# Changing a minibinder against an L,D-transpeptidase family protein

A tryptophan on one of the target's strands offered a broad aromatic surface for a binder to lean on. The target was an L,D-transpeptidase family protein from a Pseudomonadota bacterium, and the binder was a 70-residue miniprotein with two helices joined by an acidic loop.

Target sequence: MGEEQTQPAVAPVQRVQSGTLHRRPKADRVVVEKAKRTLYLYRGQECLKSYPVALGQRPSGAKCRSGDLRTPEGRYTLDWRNPDSKYFRSIHISYPNARELQEAHRTGQDPGGEIMIHGAPQNPAEQARMLGKGADWTAGCIALHNEHMQEIWDAVEDGTPIEILP

Starting binder: RREDILRELISILAFVLKYYVRRMGNPTGDDDDGGFFDKSEYSRNVFRDRFRIFREILRLFREEERRRRR

Computed backbone of the complex, before any changes:
Amino acid sequence: MGEEQTQPAVAPVQRVQSGTLHRRPKADRVVVEKAKRTLYLYRGQECLKSYPVALGQRPSGAKCRSGDLRTPEGRYTLDWRNPDSKYFRSIHISYPNARELQEAHRTGQDPGGEIMIHGAPQNPAEQARMLGKGADWTAGCIALHNEHMQEIWDAVEDGTPIEILP
Amino acid sequence: RREDILRELISILAFVLKYYVRRMGNPTGDDDDGGFFDKSEYSRNVFRDRFRIFREILRLFREEERRRRR
């Protein structure tokens, strides 16, 4: 849901004392709280914004193998992105991390991969399937409304750390 | 012994390499993103991240070795 700020004479367009509209603050870290279904953008100690998210269909517990429908927990990097996603836009989370790869080696399991932050399905048939799966509809990715995904896309650079908490 | 330690390290590194080779041959993951990227940029970003992961594996292995020798 977008909102146009047309507050007239007192309108605080100038509250951002930067004076440059083409420069917006970038996040330097991202936090996801799975229990709260919320993604936070931070710069230093300041929370710039927060967004509701959907998780994997089995949202309790950290992902540890392909097909478990769980969203990872831990520390990762947002390392590359896809502007042509069938889910609008996507940013890759570097799951599995080194510790998870060691654990996967120990257990002989395929840890899975290609866990993304992304928008919503653009295809009507997939959108209908998404609605049938309930609120947490992914196979492990972190999904947002497209307008929120666009804001994250603009605020986050490749290489930004992300922490995903239970 | 050192041969056992080296064998364990080689086993971990081989597992990680095999994992990444599988991912290159099948680029879709748990949520298939379906898009195509510039292969040169994708390869560079993936290589940099994988190099970081290998370094971290070596670090964790050395820390575990120090713990076991105490």

That tryptophan, Trp80, met the binder's second helix and loop. Both binder helices lay against a target helix bearing Ala98, Arg99, Leu101, Gln102, Ala104 and His105.

All structures were modelled, and every effect on binding came from a computed interface score rather than an experiment. Each candidate was compared with the parent sequence, the best design up to that point.

## 1. Valine 46 to isoleucine

Changing binder valine 46 to isoleucine was predicted to be helpful. In the second helix, valine had only grazed target Trp80, and isoleucine made no lasting contact. The benefit may have been indirect, since binder Ile53 and Ile57 gained packing against target Leu101 and Gln102, respectively. This candidate became the parent sequence.

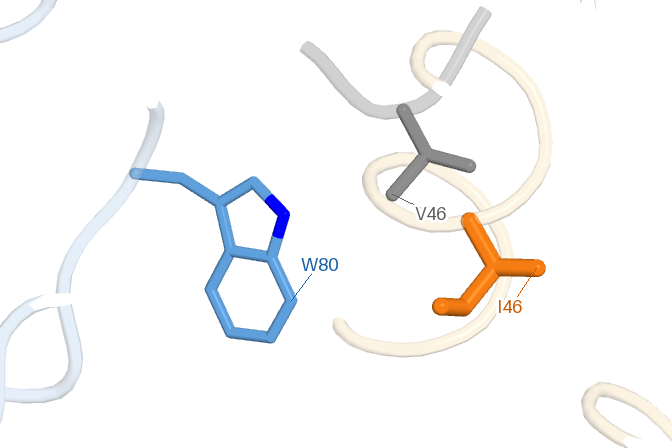
Valine 46 to isoleucine beside target Trp80, with the old side chain gray, the new one orange and target residues blue. Here and below, any dashes link polar atoms that lie close in one sampled model; the text counts only contacts that most of the models share.

## 2. Isoleucine 10 to leucine

Isoleucine 10 to leucine, in the binder's first helix, was predicted to be harmless but no improvement. Neither isomer engaged the target consistently. Elsewhere, binder Arg23 gained a salt bridge to target Glu114, while binder Glu63 lost one to target Arg99. The change was not kept.

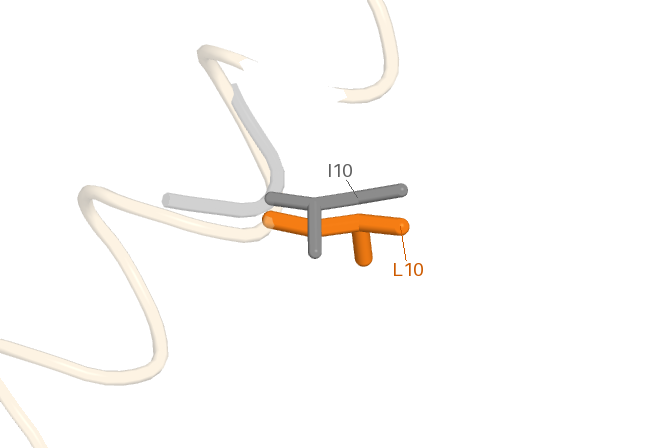
Isoleucine 10 to leucine, with no target residue near enough to draw.

## 3. Phenylalanine 37 to serine

In the binder's loop, phenylalanine 37 to serine left the score about level. The ring had packed against target Trp80, Arg81 and Asn82, whereas serine hydrogen-bonded to target Asp84. A polar contact apparently could substitute for the aromatic packing here. The parent sequence stood.

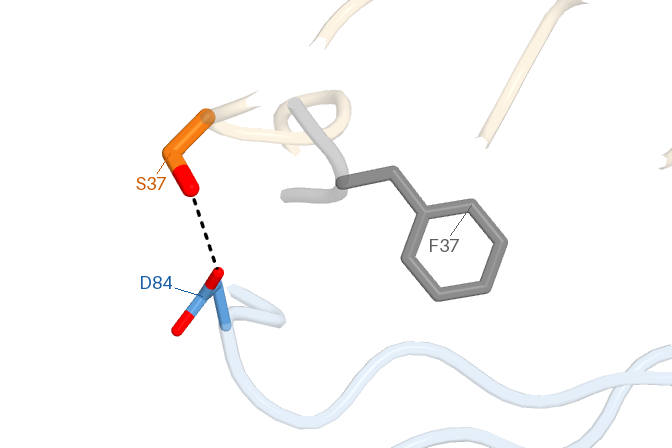
Phenylalanine 37 to serine near target Asp84, with the old binder laid onto the new pose.

## 4. Phenylalanine 36 to tyrosine and asparagine 45 to glutamate

Together, phenylalanine 36 to tyrosine and asparagine 45 to glutamate were predicted to be neutral. The loop phenylalanine had brushed target Asn82 and Asp84, and tyrosine found no regular partner. Binder Asn45 had packed on target Trp80, while glutamate only skimmed target Asp79. Binder Ile46 now reached Trp80, perhaps compensating. Neither change was retained.

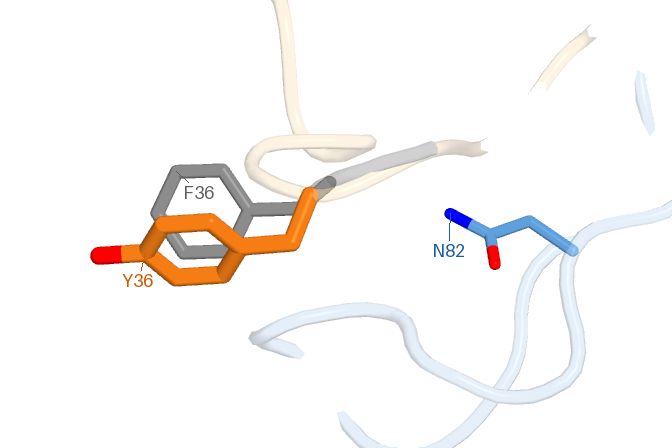
Phenylalanine 36 to tyrosine beside target Asn82.

## 5. Isoleucine 57 to glutamate

The candidate with isoleucine 57 changed to glutamate was far inferior by the score. From the binder's second helix, isoleucine had packed against target Ala98 and Gln102, and glutamate held neither contact. A carboxylate is costly to shield from water, and it probably suited Ala98's methyl group poorly. Isoleucine stayed.

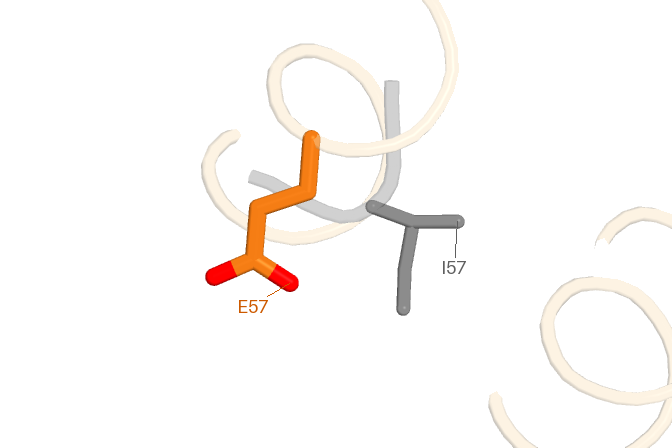
Isoleucine 57 to glutamate, with the old binder laid onto the new pose and no target residue close enough to draw.

## 6. Serine 11 to glutamine and isoleucine 57 to aspartate

Pairing serine 11 to glutamine with isoleucine 57 to aspartate was predicted to be very harmful. Binder Ser11 had hydrogen-bonded to target His105, and Ile57 had rested on target Ala98 and Gln102. The candidate could not be placed reliably, so its contacts were unknown. Another acid at 57 was a plausible cause, although the glutamine could have contributed. Both changes were dropped.

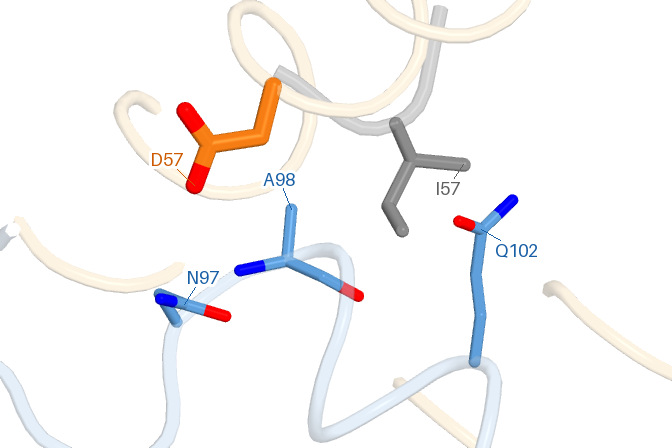
Isoleucine 57 to aspartate near target Asn97, Ala98 and Gln102, with the candidate laid onto the earlier design's pose.

## 7. Arginine 22 to isoleucine and aspartate 32 to glutamate

Arginine 22 to isoleucine, combined with aspartate 32 to glutamate, proved inferior by the score. The binder's first helix lost Arg22's salt bridge to target Asp110, and isoleucine offered no replacement. In the loop, where Asp32 had no persistent contact, glutamate packed on target Ala139 and Cys141 and hydrogen-bonded to Ala139's backbone. The lost charge pair may have outweighed that gain, but the changes were not separated. Neither was kept.

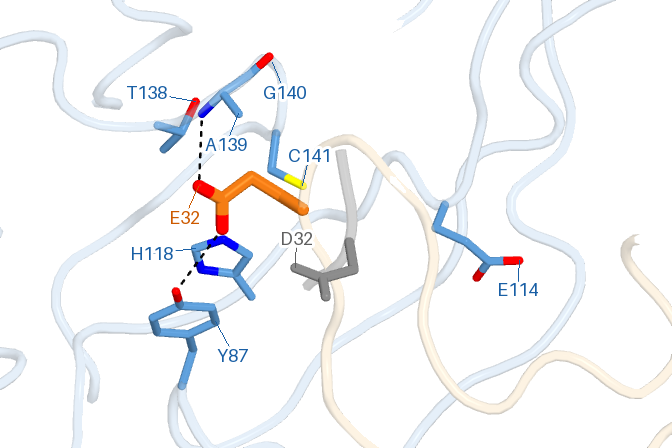
Aspartate 32 to glutamate among target residues including Tyr87, Glu114, His118, Ala139 and Cys141.

## 8. Leucine 60 to isoleucine

The computation found leucine 60 to isoleucine helpful. Late in the binder's second helix, leucine had packed against target Ala98, Arg99 and Gln102, but isoleucine touched only Arg99. Binder Asp31 gained contact with target Thr138, while other contacts disappeared, so the contacts did not readily explain the improvement. Ile60 joined Ile46 in the parent sequence.

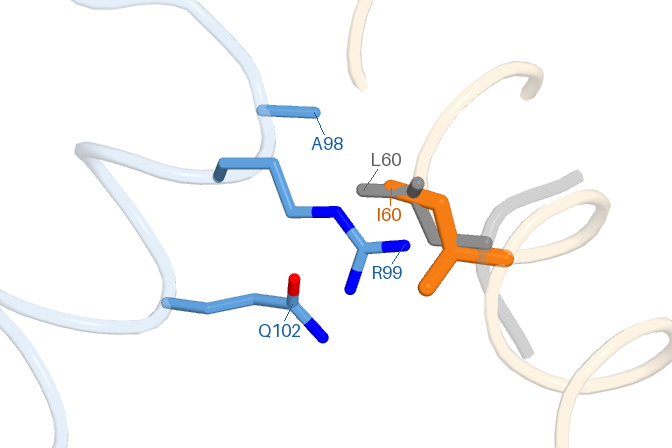
Leucine 60 to isoleucine beside target Ala98, Arg99 and Gln102.

## 9. Arginine 52 to glutamine and isoleucine 53 to valine

Two neighboring changes in the binder's second helix, arginine 52 to glutamine and isoleucine 53 to valine, were predicted to be harmful. Neutral glutamine gave up arginine's salt bridge to target Asp79. Isoleucine had packed on target Asn97, Ala98 and Leu101, whereas the shorter valine scarcely reached the last two. Either loss could have accounted for the decline, and the pair was discarded.

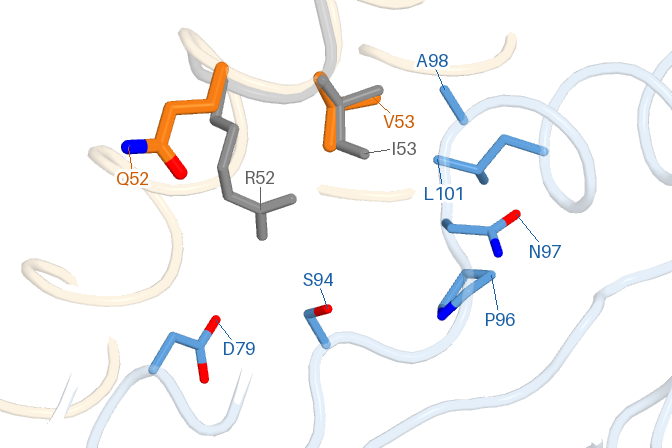
Arginine 52 to glutamine and isoleucine 53 to valine near target Asp79, Asn97, Ala98 and Leu101.

## 10. Glutamate 8 to tyrosine

By the score, glutamate 8 to tyrosine was inferior. Early in the binder's first helix, glutamate had made glancing contact with target His105, and tyrosine packed against it. However, the distant salt bridge between binder Arg52 and target Asp79 vanished. The added ring may have disturbed how the binder sat, and it was not adopted.

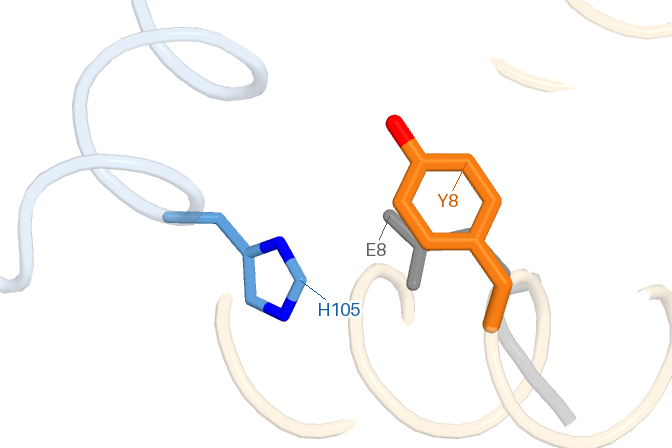
Glutamate 8 to tyrosine beside target His105.

## 11. Isoleucine 12 to methionine and aspartate 30 to glutamate

Isoleucine 12 to methionine with aspartate 30 to glutamate was predicted to be harmless, without advantage. Methionine kept the first helix's packing on target Gln102 and His105 and added target Leu101, which binder Val16 stopped touching. In the loop, glutamate preserved aspartate's salt bridge to target Lys63 and hydrogen bond to target Ser66. Similar chemistry seemed to yield a similar interface, and the parent sequence remained.

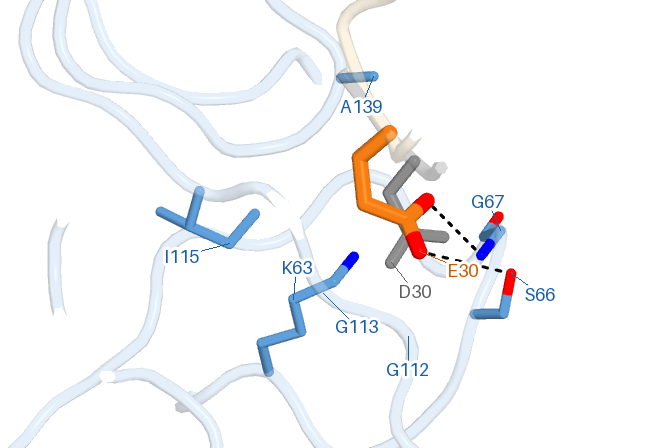
Aspartate 30 to glutamate among target residues including Lys63, Ser66, Gly67, Gly113 and Ile115.

## 12. Phenylalanine 15 to leucine

A very harmful effect was predicted for phenylalanine 15 to leucine. From the binder's first helix, the ring had lain against target Ala104 and His105, while leucine packed on target Leu101 and His105. The pose shifted, and binder Ser11 lost its hydrogen bond to His105, while binder Val16 and Tyr19 lost packing on target Leu101 and Pro96, respectively. The flat ring probably helped seat the whole helix, and it stayed.

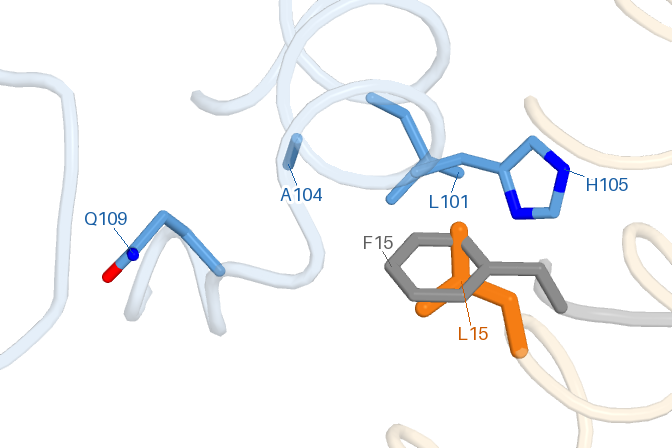
Phenylalanine 15 to leucine near target Leu101, Ala104, His105 and Gln109.

## 13. Valine 16 to leucine

Changing valine 16 to leucine gave a candidate far inferior by the score. Both side chains packed on target Leu101, so the local contacts did not explain it. Farther away, binder Phe37 and Asp49 lost their contacts with target Trp80, and binder Arg52 lost its salt bridge to target Asp79. Perhaps the larger side chain crowded a snug fit. Valine was retained.

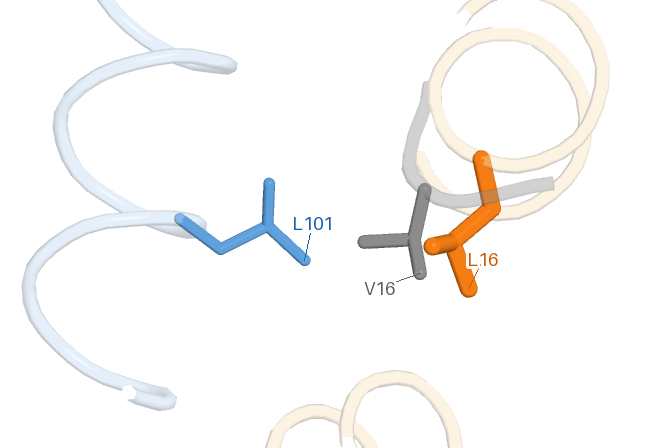
Valine 16 to leucine beside target Leu101.

## 14. Glutamate 64 to glutamine

Near the binder's C-terminus, glutamate 64 to glutamine was predicted to be neutral. Neither residue contacted the target steadily, so removing the charge presumably mattered little, even with target Arg99 nearby. The parent sequence was unchanged.

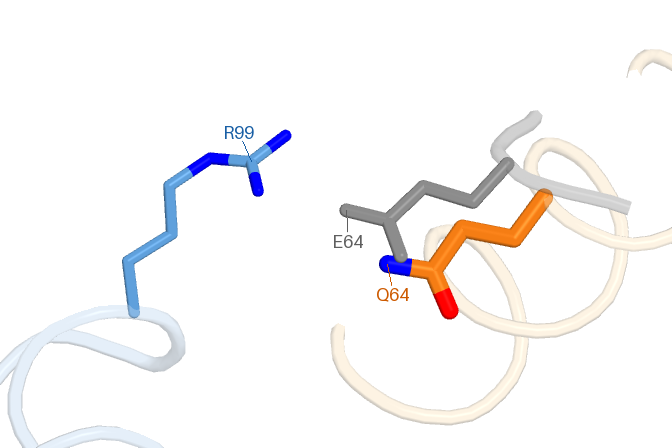
Glutamate 64 to glutamine near target Arg99.

## 15. Tyrosine 20 to glutamate and isoleucine 57 to valine

Tyrosine 20 to glutamate plus isoleucine 57 to valine was predicted to be severely harmful. Binder Tyr20 had lightly touched target Leu101, and Ile57 had packed on target Ala98, but neither replacement maintained contact. Valine is nonpolar, so position 57 may have needed isoleucine's reach as well as its lack of charge. The accompanying glutamate left that inference uncertain. Neither change went forward.

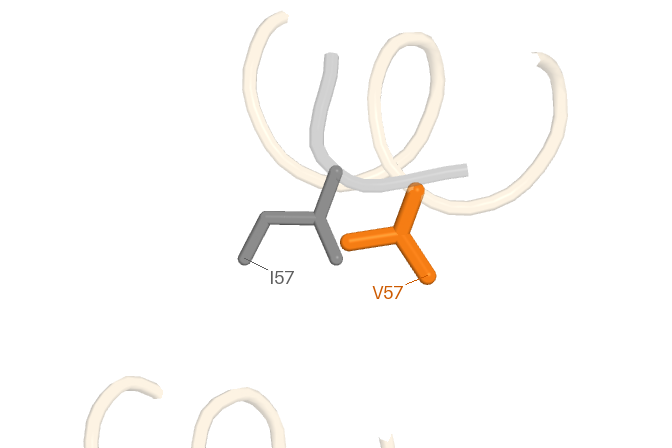
Isoleucine 57 to valine, with the old binder laid onto the new pose and no target residue within drawing range.

## 16. Isoleucine 5 to leucine and isoleucine 12 to leucine

With isoleucine 5 to leucine and isoleucine 12 to leucine, the candidate was superior by the score. Binder position 5 had no sustained target contact either way, and Leu12 packed on target Gln102 and His105 as isoleucine had. Binder Arg23 gained a salt bridge to target Glu114, while binder Asp30 lost one to target Lys63. Leucine favors helices more than isoleucine does and may have steadied the first helix, though neither change could be credited alone. Both were kept.

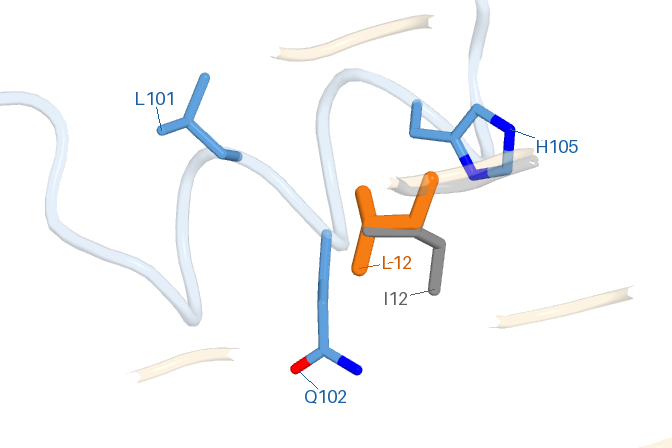
Isoleucine 12 to leucine beside target Leu101, Gln102 and His105.

## What the target wanted from a binder

Candidate 16 was the best overall, carrying Leu5, Leu12, Ile46 and Ile60. It was far superior to the start by the score, and its interface was predicted with confidence.

Final binder: RREDLLRELISLLAFVLKYYVRRMGNPTGDDDDGGFFDKSEYSRNIFRDRFRIFREILRIFREEERRRRR

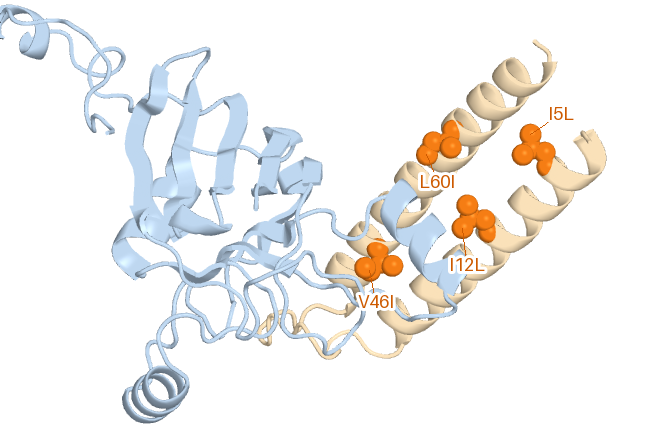
The final complex, with the target pale blue, the binder pale orange and side chains that differ from the start as orange spheres.

The predictions favored closely fitted nonpolar side chains along the target helix. These were binder Leu12 against target Gln102 and His105, aromatic Phe15 against Ala104 and His105, compact Val16 against Leu101, Ile53 against Ala98 and Leu101, and Ile60 against Arg99. Isoleucine was also preferred at binder positions 46 and 57, although neither held a steady contact in the final model.

Around that packing, binder Arg22, Arg23 and Arg52 paired with target Asp110, Glu114 and Asp79, respectively. Binder Ser11 hydrogen-bonded to target His105, Tyr19 packed on target Pro96, Leu101 and Pro111, and Asp33 hydrogen-bonded to target Asn82, Ser85 and Ser90. Binder Tyr42, Asn45 and Asp49 met target Trp80. None of these was changed alone, so their individual importance remained uncertain.

The predictions argued most strongly against an acid at binder position 57, or leucine at 15 or 16. They also disfavored tyrosine at 8 and the paired changes that removed Arg22 or Arg52. Throughout, the fit of a side chain appeared to matter more than simply adding contacts.